Student: The target is a DUF6985 domain-containing protein from Gammaproteobacteria. Its site spans several strands and their neighbouring loops.

Target: MDVADNIIEQLEKVGNDLEGEVIFPVLGNNVLLTLGLSGTGVVEPAHKESINWLHNNIKNLFPIIEKAVFNYYISVLPDYHLGLEEYAEELMPKIHDPEQVWNHVIDPGVFIFPEEEGGETHIEFECTFDVEHGLRVIFKNGKLIKVGLE

Starting minibinder: MDEFEELFKELRERAYEATSKEEAEEVLEELIELRKRFGWEWLPVRDRQTIRMLMYKLEEFIEK

Predicted structure:
């Protein structure tokens, strides 16, 4: 049984999604995985392909993700410091080593959209400096296409 | 939190059933209000992530 089949068996149907907390290498042992089902209400081959792709590639992709997230963190830091005032140093310190970004960009979840909705894979993180927005890393066709708060 | 769970379940279903821009805009507004009513930072991470996913889907639908 391949990885995707094993993961999908653990998911439960909630509305028009399958979801559950699963293990993804690098991302963690309790990652929320949500598969958006199409109008058919069933898992598509693309869902399985996306799960296997992420599972097999996340280790090699992580340095790219880390650099992209770090660059984004630095780019928005001045704007957030204005709003955070005295909490800025605690919640969003100026960092120099990209790996330090993971102290403030945390708790990843994975959303896989069906092909009729664009077929994207989103890795979304909580941010210590912004509880309303998630920092989202979006992949399509095996390529990183967007990083940003949404 | 039983009240939150019932309201959220209803909104999640309506998000998937929306067939018009007006319906999608209504659900989006109610999701925003749900966050305010129950205090965003008090919600479990899992629920916050799901709400943001639903808002993303609705916003994409509205922009079509």

Tutor: All structures and binding outcomes here are predicted rather than measured. Edited positions belong to the binder, and their contact partners to the target.

Student: Arg48 in helix 3 salt-bridges target Glu126, while Gln49 touches Phe111 and the Asp107 backbone. Is R48K+Q49K worth keeping?

Tutor: Yes, predicted binding improves greatly, making this the parent sequence. Lys48 keeps its bridge. Lys49 bridges both Glu124 and Glu126 and lies against Leu32 and Gly109. Adding positive charge beside two acids probably helps, though neither edit is isolated.

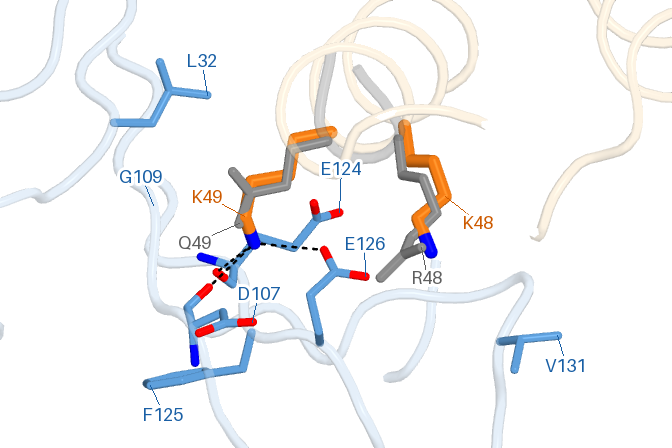
R48K+Q49K near Asp107, Glu124 and Glu126, with old side chains gray, new ones orange and target residues blue. Throughout, dashed lines are the polar contacts of just the one model drawn; the text counts only contacts that most of the models share.

Student: Loop residue Trp40 contacts Val131 and Glu132, Lys48 bridges Glu126, and terminal Lys64 has no steady partner. Does W40F+K48R+K64R make the binder less effective?

Tutor: No, it is modelled as more effective and becomes the parent sequence. Phe40 keeps the packing without tryptophan's backbone hydrogen bonds, Arg48 adds Val131, and Arg64 grazes Glu116. The extra packing at 48 may contribute.

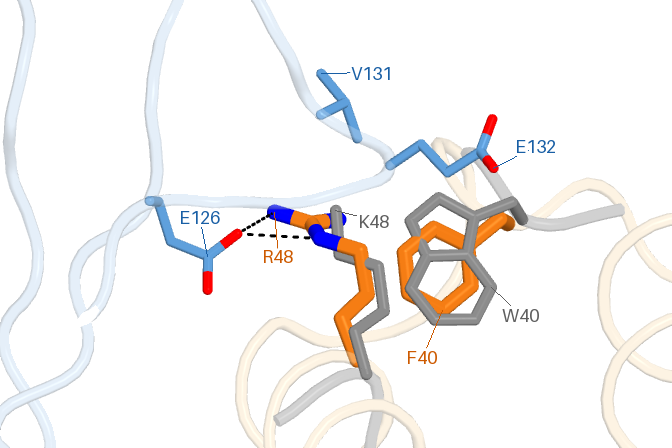
W40F+K48R near target Glu126, Val131 and Glu132.

Student: Phe40, Glu41 and Arg48 all meet Val131, Glu41 only faintly. Is F40I+E41W+R48K tighter, looser or the same?

Tutor: Much looser in prediction, with no reliable pose. Lys48 is tolerated earlier, so the reshaped loop seems the likelier cause.

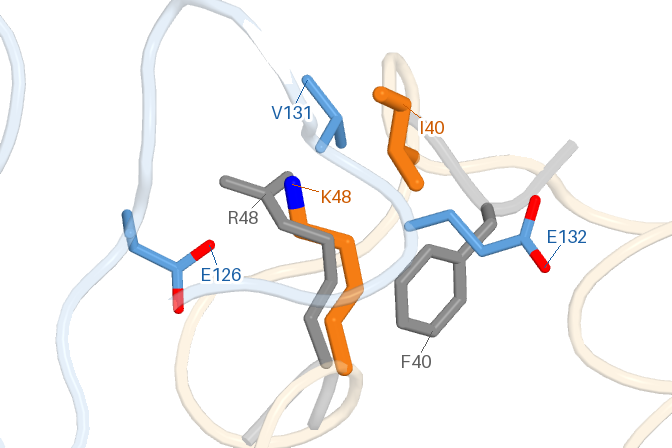
F40I+R48K overlaid on the parent pose, near target Glu126 and Val131.

Student: Arg12 in helix 1 bridges Asp17 and Glu19, Arg48 bridges Glu126, and Thr50 brushes Glu19 and Phe111. Would you keep R12Q+R48E+T50N?

Tutor: No, predicted binding falls sharply, leaving placement uncertain. Losing two arginines and facing Glu126 with an acid could explain it.

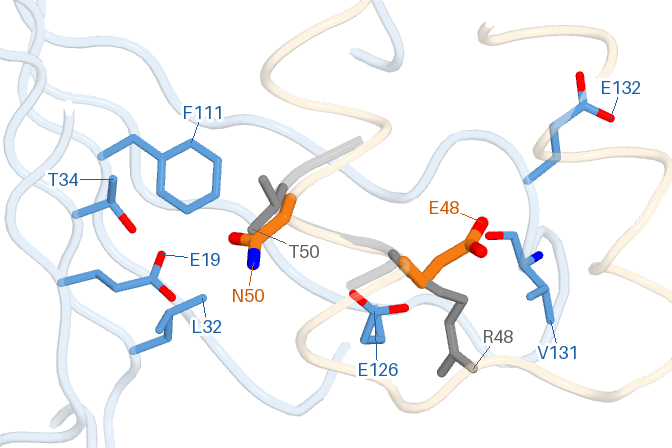
R48E+T50N overlaid near target Glu19, Phe111 and Glu126.

Student: Arg12 also rests on Val14, Glu41 grazes Val131, and Lys57 in helix 3 bridges Glu117. Does R12Y+E41K+K57E weaken binding?

Tutor: Yes, severely, by prediction. No convincing complex forms, perhaps because Arg12's bridges vanish and Glu57 repels Glu117.

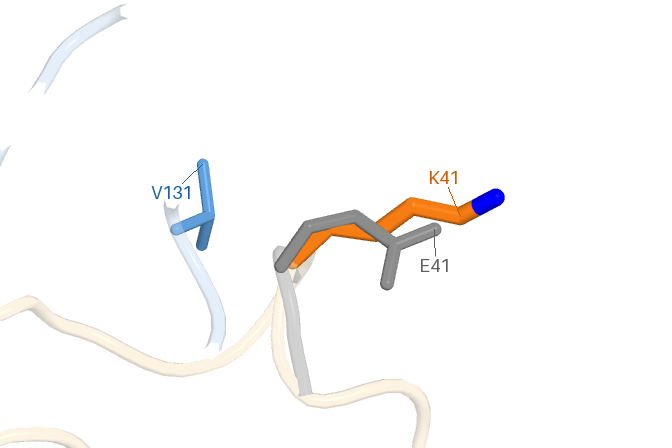
E41K overlaid near target Val131.

Student: Phe8 in helix 1 lacks steady contacts, while Arg12 and Lys49 each bridge two acids. Your verdict on F8L+R12Y+K49H?

Tutor: Far looser, as modelled. Leu8 stays unengaged, Tyr12 hydrogen-bonds to Asp17, and His49 to Glu124. These largely neutral side chains probably cannot replace the lost salt bridges.

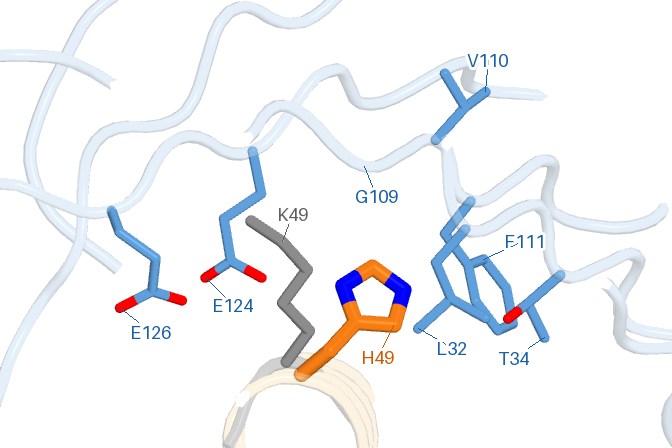
K49H near target Leu32, Glu124 and Glu126.

Student: Binder Tyr16 touches target Asn16 and Asp17, and Arg48 holds Glu126. Is Y16R+R48L worth adopting?

Tutor: No, expected binding declines steeply, without a dependable pose. Leucine cannot form a salt bridge, although Arg16 may share responsibility.

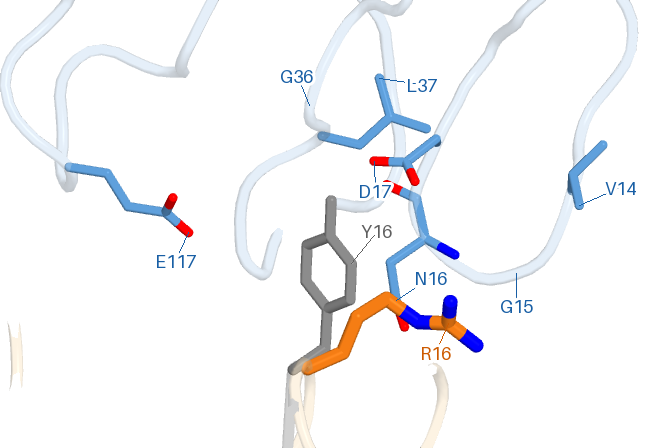
Y16R overlaid near target Asn16 and Asp17.

Student: Glu41 skims Val131. In helix 3, Arg46 touches Leu32, while Tyr56 nestles among Phe113, His122 and Arg136 and hydrogen-bonds to Glu120. Is E41W+R46K+Y56M less effective?

Tutor: Yes, far less in the model, which cannot place it reliably. Methionine lacks tyrosine's ring and hydroxyl, one plausible cause among three edits.

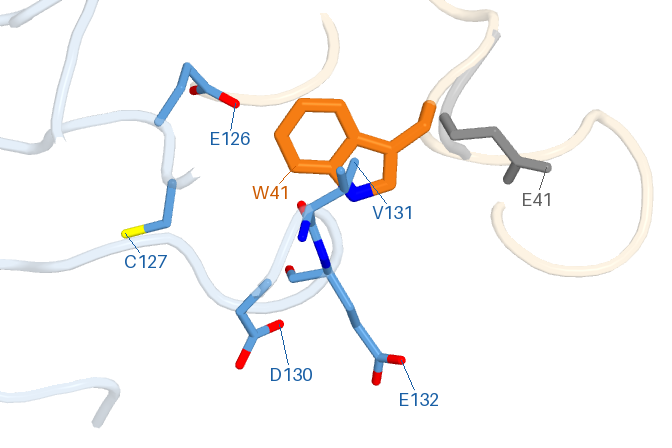
E41W overlaid near target Val131 and Glu132.

Student: Tyr16 hydrogen-bonds to Asp17, Arg35 in helix 2 bridges Glu132, and Lys57 bridges Glu117. Tighter, looser or unchanged with Y16S+R35K+K57R?

Tutor: Predicted tighter, so this variant becomes the parent sequence. Ser16 only brushes Asn16, and Lys35 keeps its bridge. Arg57 bridges Asp17 and Glu117, hydrogen-bonds to the Leu37 backbone and leans on Phe113. Its broad guanidinium group may more than repay Tyr16's lost contacts.

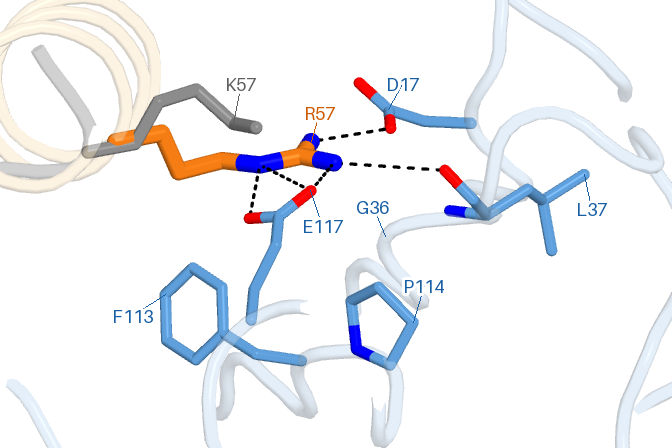
K57R near target Asp17, Leu37, Phe113 and Glu117.

Student: Val45 and Arg48 touch Glu126. Arg52, also in helix 3, bridges Glu124 and Glu126 and hydrogen-bonds to the backbone from Val131 to His133. Should V45I+R48L+R52E stay?

Tutor: No, computed binding drops heavily, with no settled arrangement. Glu52 would put negative charge among acids that two arginines previously complemented.

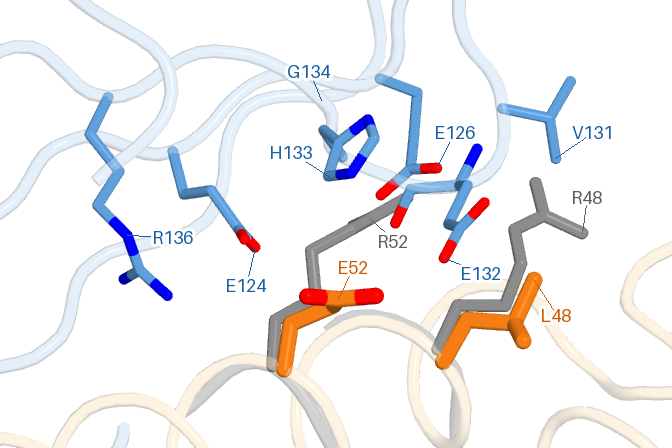
R48L+R52E overlaid near target Glu124 and Glu126.

Student: Phe40 touches Glu132, Thr50 grazes Glu19 and Leu32, and Arg52 grips that backbone. Does F40H+T50N+R52K impair binding?

Tutor: Yes, greatly, in prediction. Asn50 gains hydrogen bonds to Glu19 and Thr34, but His40 hardly engages, and Lys52 retains only the salt bridges. That suggests charge alone is insufficient at 52.

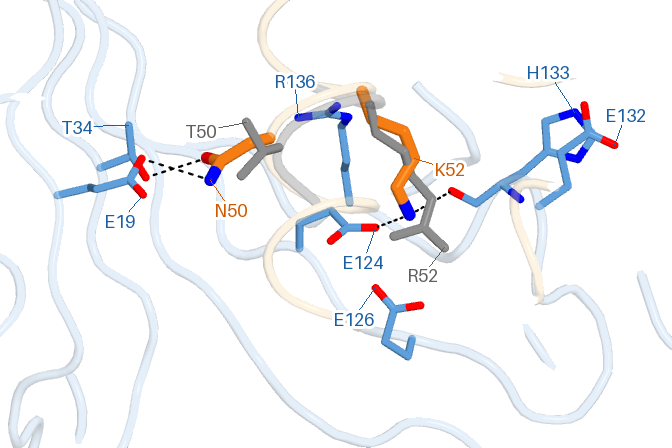
T50N+R52K near target Glu19, Thr34, Glu124 and Glu126.

Student: Phe40 meets Glu132, Arg46 bridges Glu19, and Arg57 bridges Asp17 and Glu117. What is the verdict on F40E+R46E+R57V?

Tutor: Much looser, as computed, and without a trustworthy pose. Every edit makes the binder more negative beside target acids, suggesting repulsion.

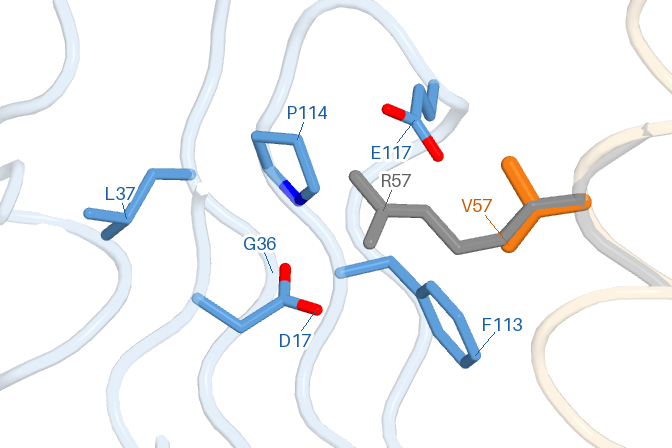
R57V overlaid near target Asp17, Phe113 and Glu117.

Student: Lys35 pairs with Glu132, Arg46 with Glu19, and Arg52 with Glu124 and Glu126. Is K35Y+R46E+R52E worth retaining?

Tutor: No, predicted binding is far weaker and the docking unresolved. Removing one positive charge and reversing two likely breaks those pairings.

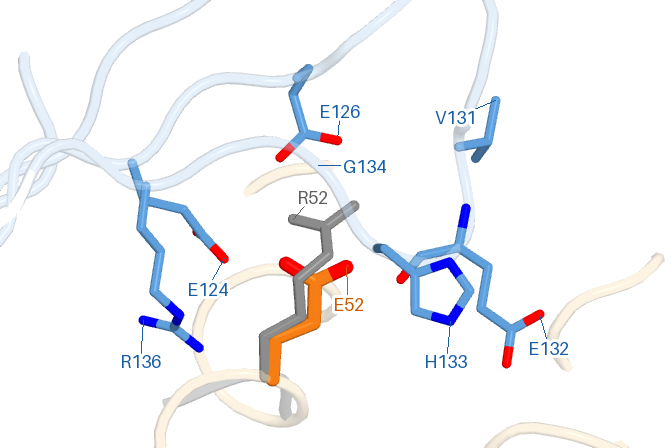
R52E overlaid near target Glu124, Glu126 and His133.

Student: Phe40 contacts Glu132, Arg48 contacts Glu126 and Val131, and Arg64 skims Glu116 and Glu117. Does F40W+R48N+R64V reduce effectiveness?

Tutor: Yes, modelled binding weakens, though less drastically. Trp40 rests against Val131 and Glu132, while Asn48 and Val64 find no lasting partners. Losing Arg48's bridge is a plausible cost.

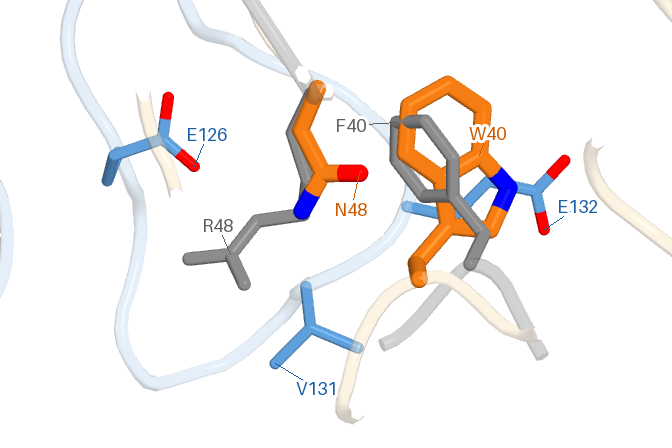
F40W+R48N near target Glu126, Val131 and Glu132.

Student: Val45 touches Glu126, Arg46 holds Glu19, and Arg52 spans Glu124 and Glu126. Is V45Y+R46N+R52T tighter, looser or the same?

Tutor: Predicted far looser, with no clear binding mode. Short, neutral residues at 46 and 52 presumably cannot replace the arginines' interactions.

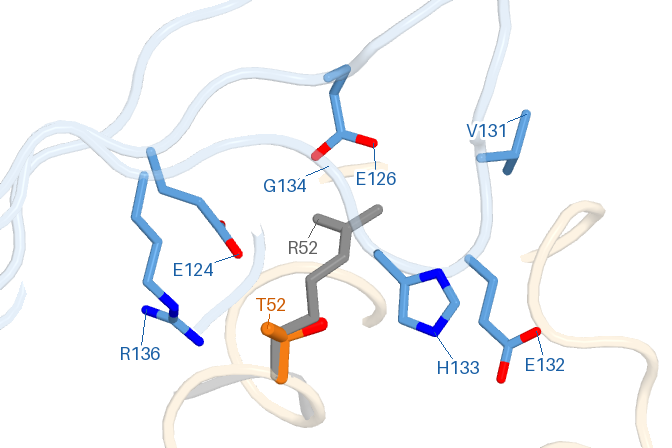
R52T overlaid near target Glu124, Glu126 and His133.

Student: Val45 rests on Glu126, and Glu59 in helix 3 sits near the like-charged Glu150. Is V45K+E59K worth keeping?

Tutor: Not especially; predicted binding barely changes, so the parent sequence stays. Lys45 bridges Asp107 and Lys59 bridges Glu150, while binder Arg46 loses packing against Glu19. The contacts don't explain why two new bridges bring no clear gain.

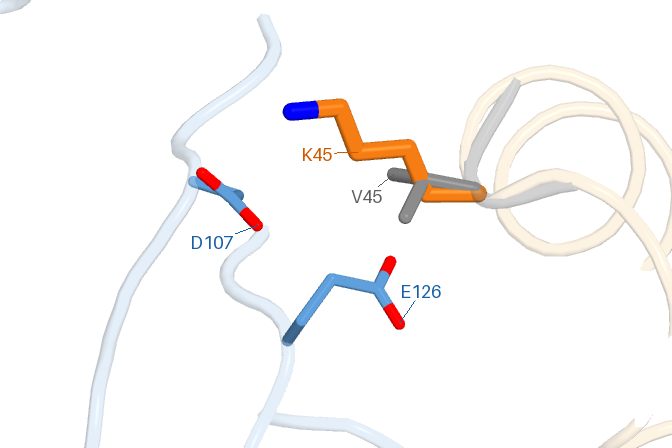
V45K near target Asp107 and Glu126.

Student: Arg48 bridges Glu126, and Lys49 reaches Glu124 and Glu126 beside Phe111. Does R48M+K49W make binding less effective?

Tutor: Yes, much less, with no credible predicted pose. Both charges disappear, and tryptophan may be too bulky for lysine's place.

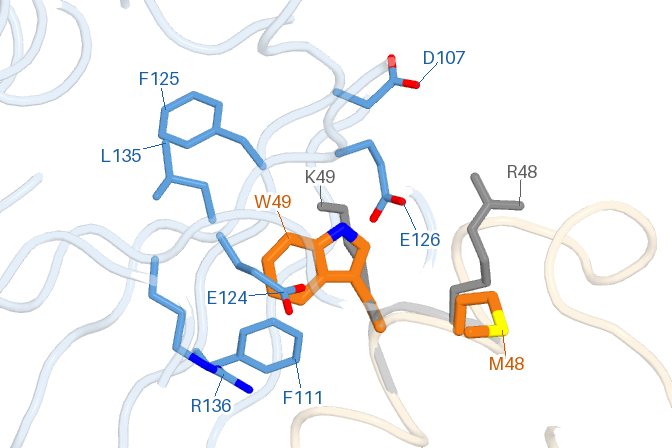
R48M+K49W overlaid near target Phe111, Glu124 and Glu126.

Student: Arg46 pairs with Glu19, while Arg48 and Lys49 share Glu126. Your call on R46G+R48M+K49R?

Tutor: Much looser by prediction, its position undetermined. Two bridging arginines go and glycine may destabilize the helix, so Arg49 cannot be judged separately.

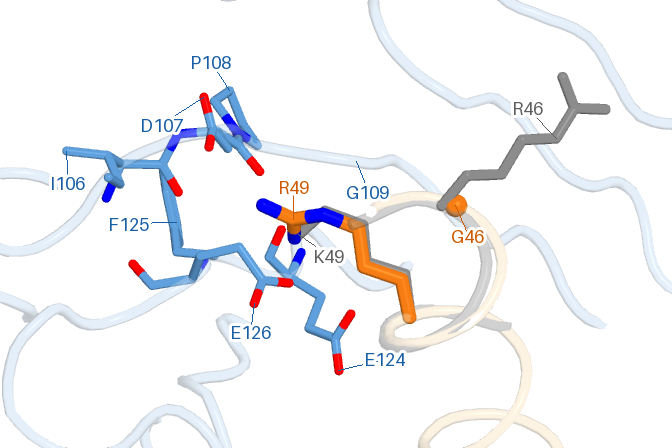
R46G+K49R overlaid near target Asp107, Glu124 and Glu126.

Student: Which design comes out best overall?

Tutor: The one carrying Y16S+R35K+W40F+Q49K+K57R+K64R, predicted to bind far better than the start: MDEFEELFKELRERASEATSKEEAEEVLEELIELKKRFGFEWLPVRDRKTIRMLMYRLEEFIER

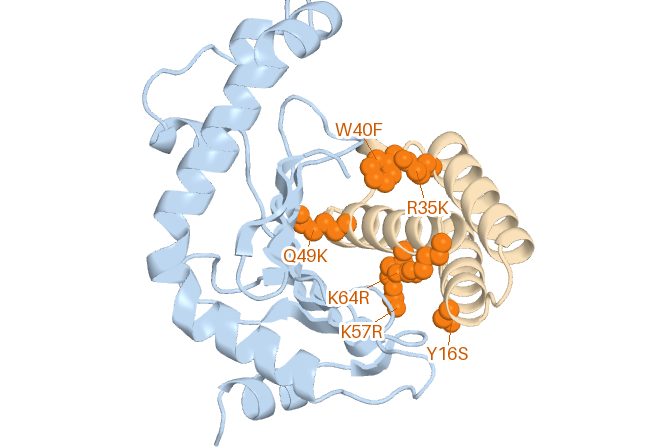
The final complex, with the target pale blue, the binder pale orange and side chains differing from the start as orange spheres.

Student: What does this target want from a binder?

Tutor: The predictions favor a helix presenting positive side chains to the target's acids: Lys49, Arg48 and Arg52 around Glu124 and Glu126, Arg46 at Glu19, and Arg57 between Asp17 and Glu117. Arginine seems useful at 52 and 57, where it also bonds to target backbone. Binder Met53 and Tyr56 supply nonpolar and aromatic packing around target Phe113, while binder Arg12, Lys35 and Phe40 add flanking contacts.

Because the edits come in groups, individual preferences remain inferences. Still, the predictions argue against acidic or neutral replacements at 12, 46, 48, 49, 52 and 57, and against giving up Tyr56. Extra lysines at 45 and 59 bring no clear benefit, so where a charge sits appears to matter as well as its sign.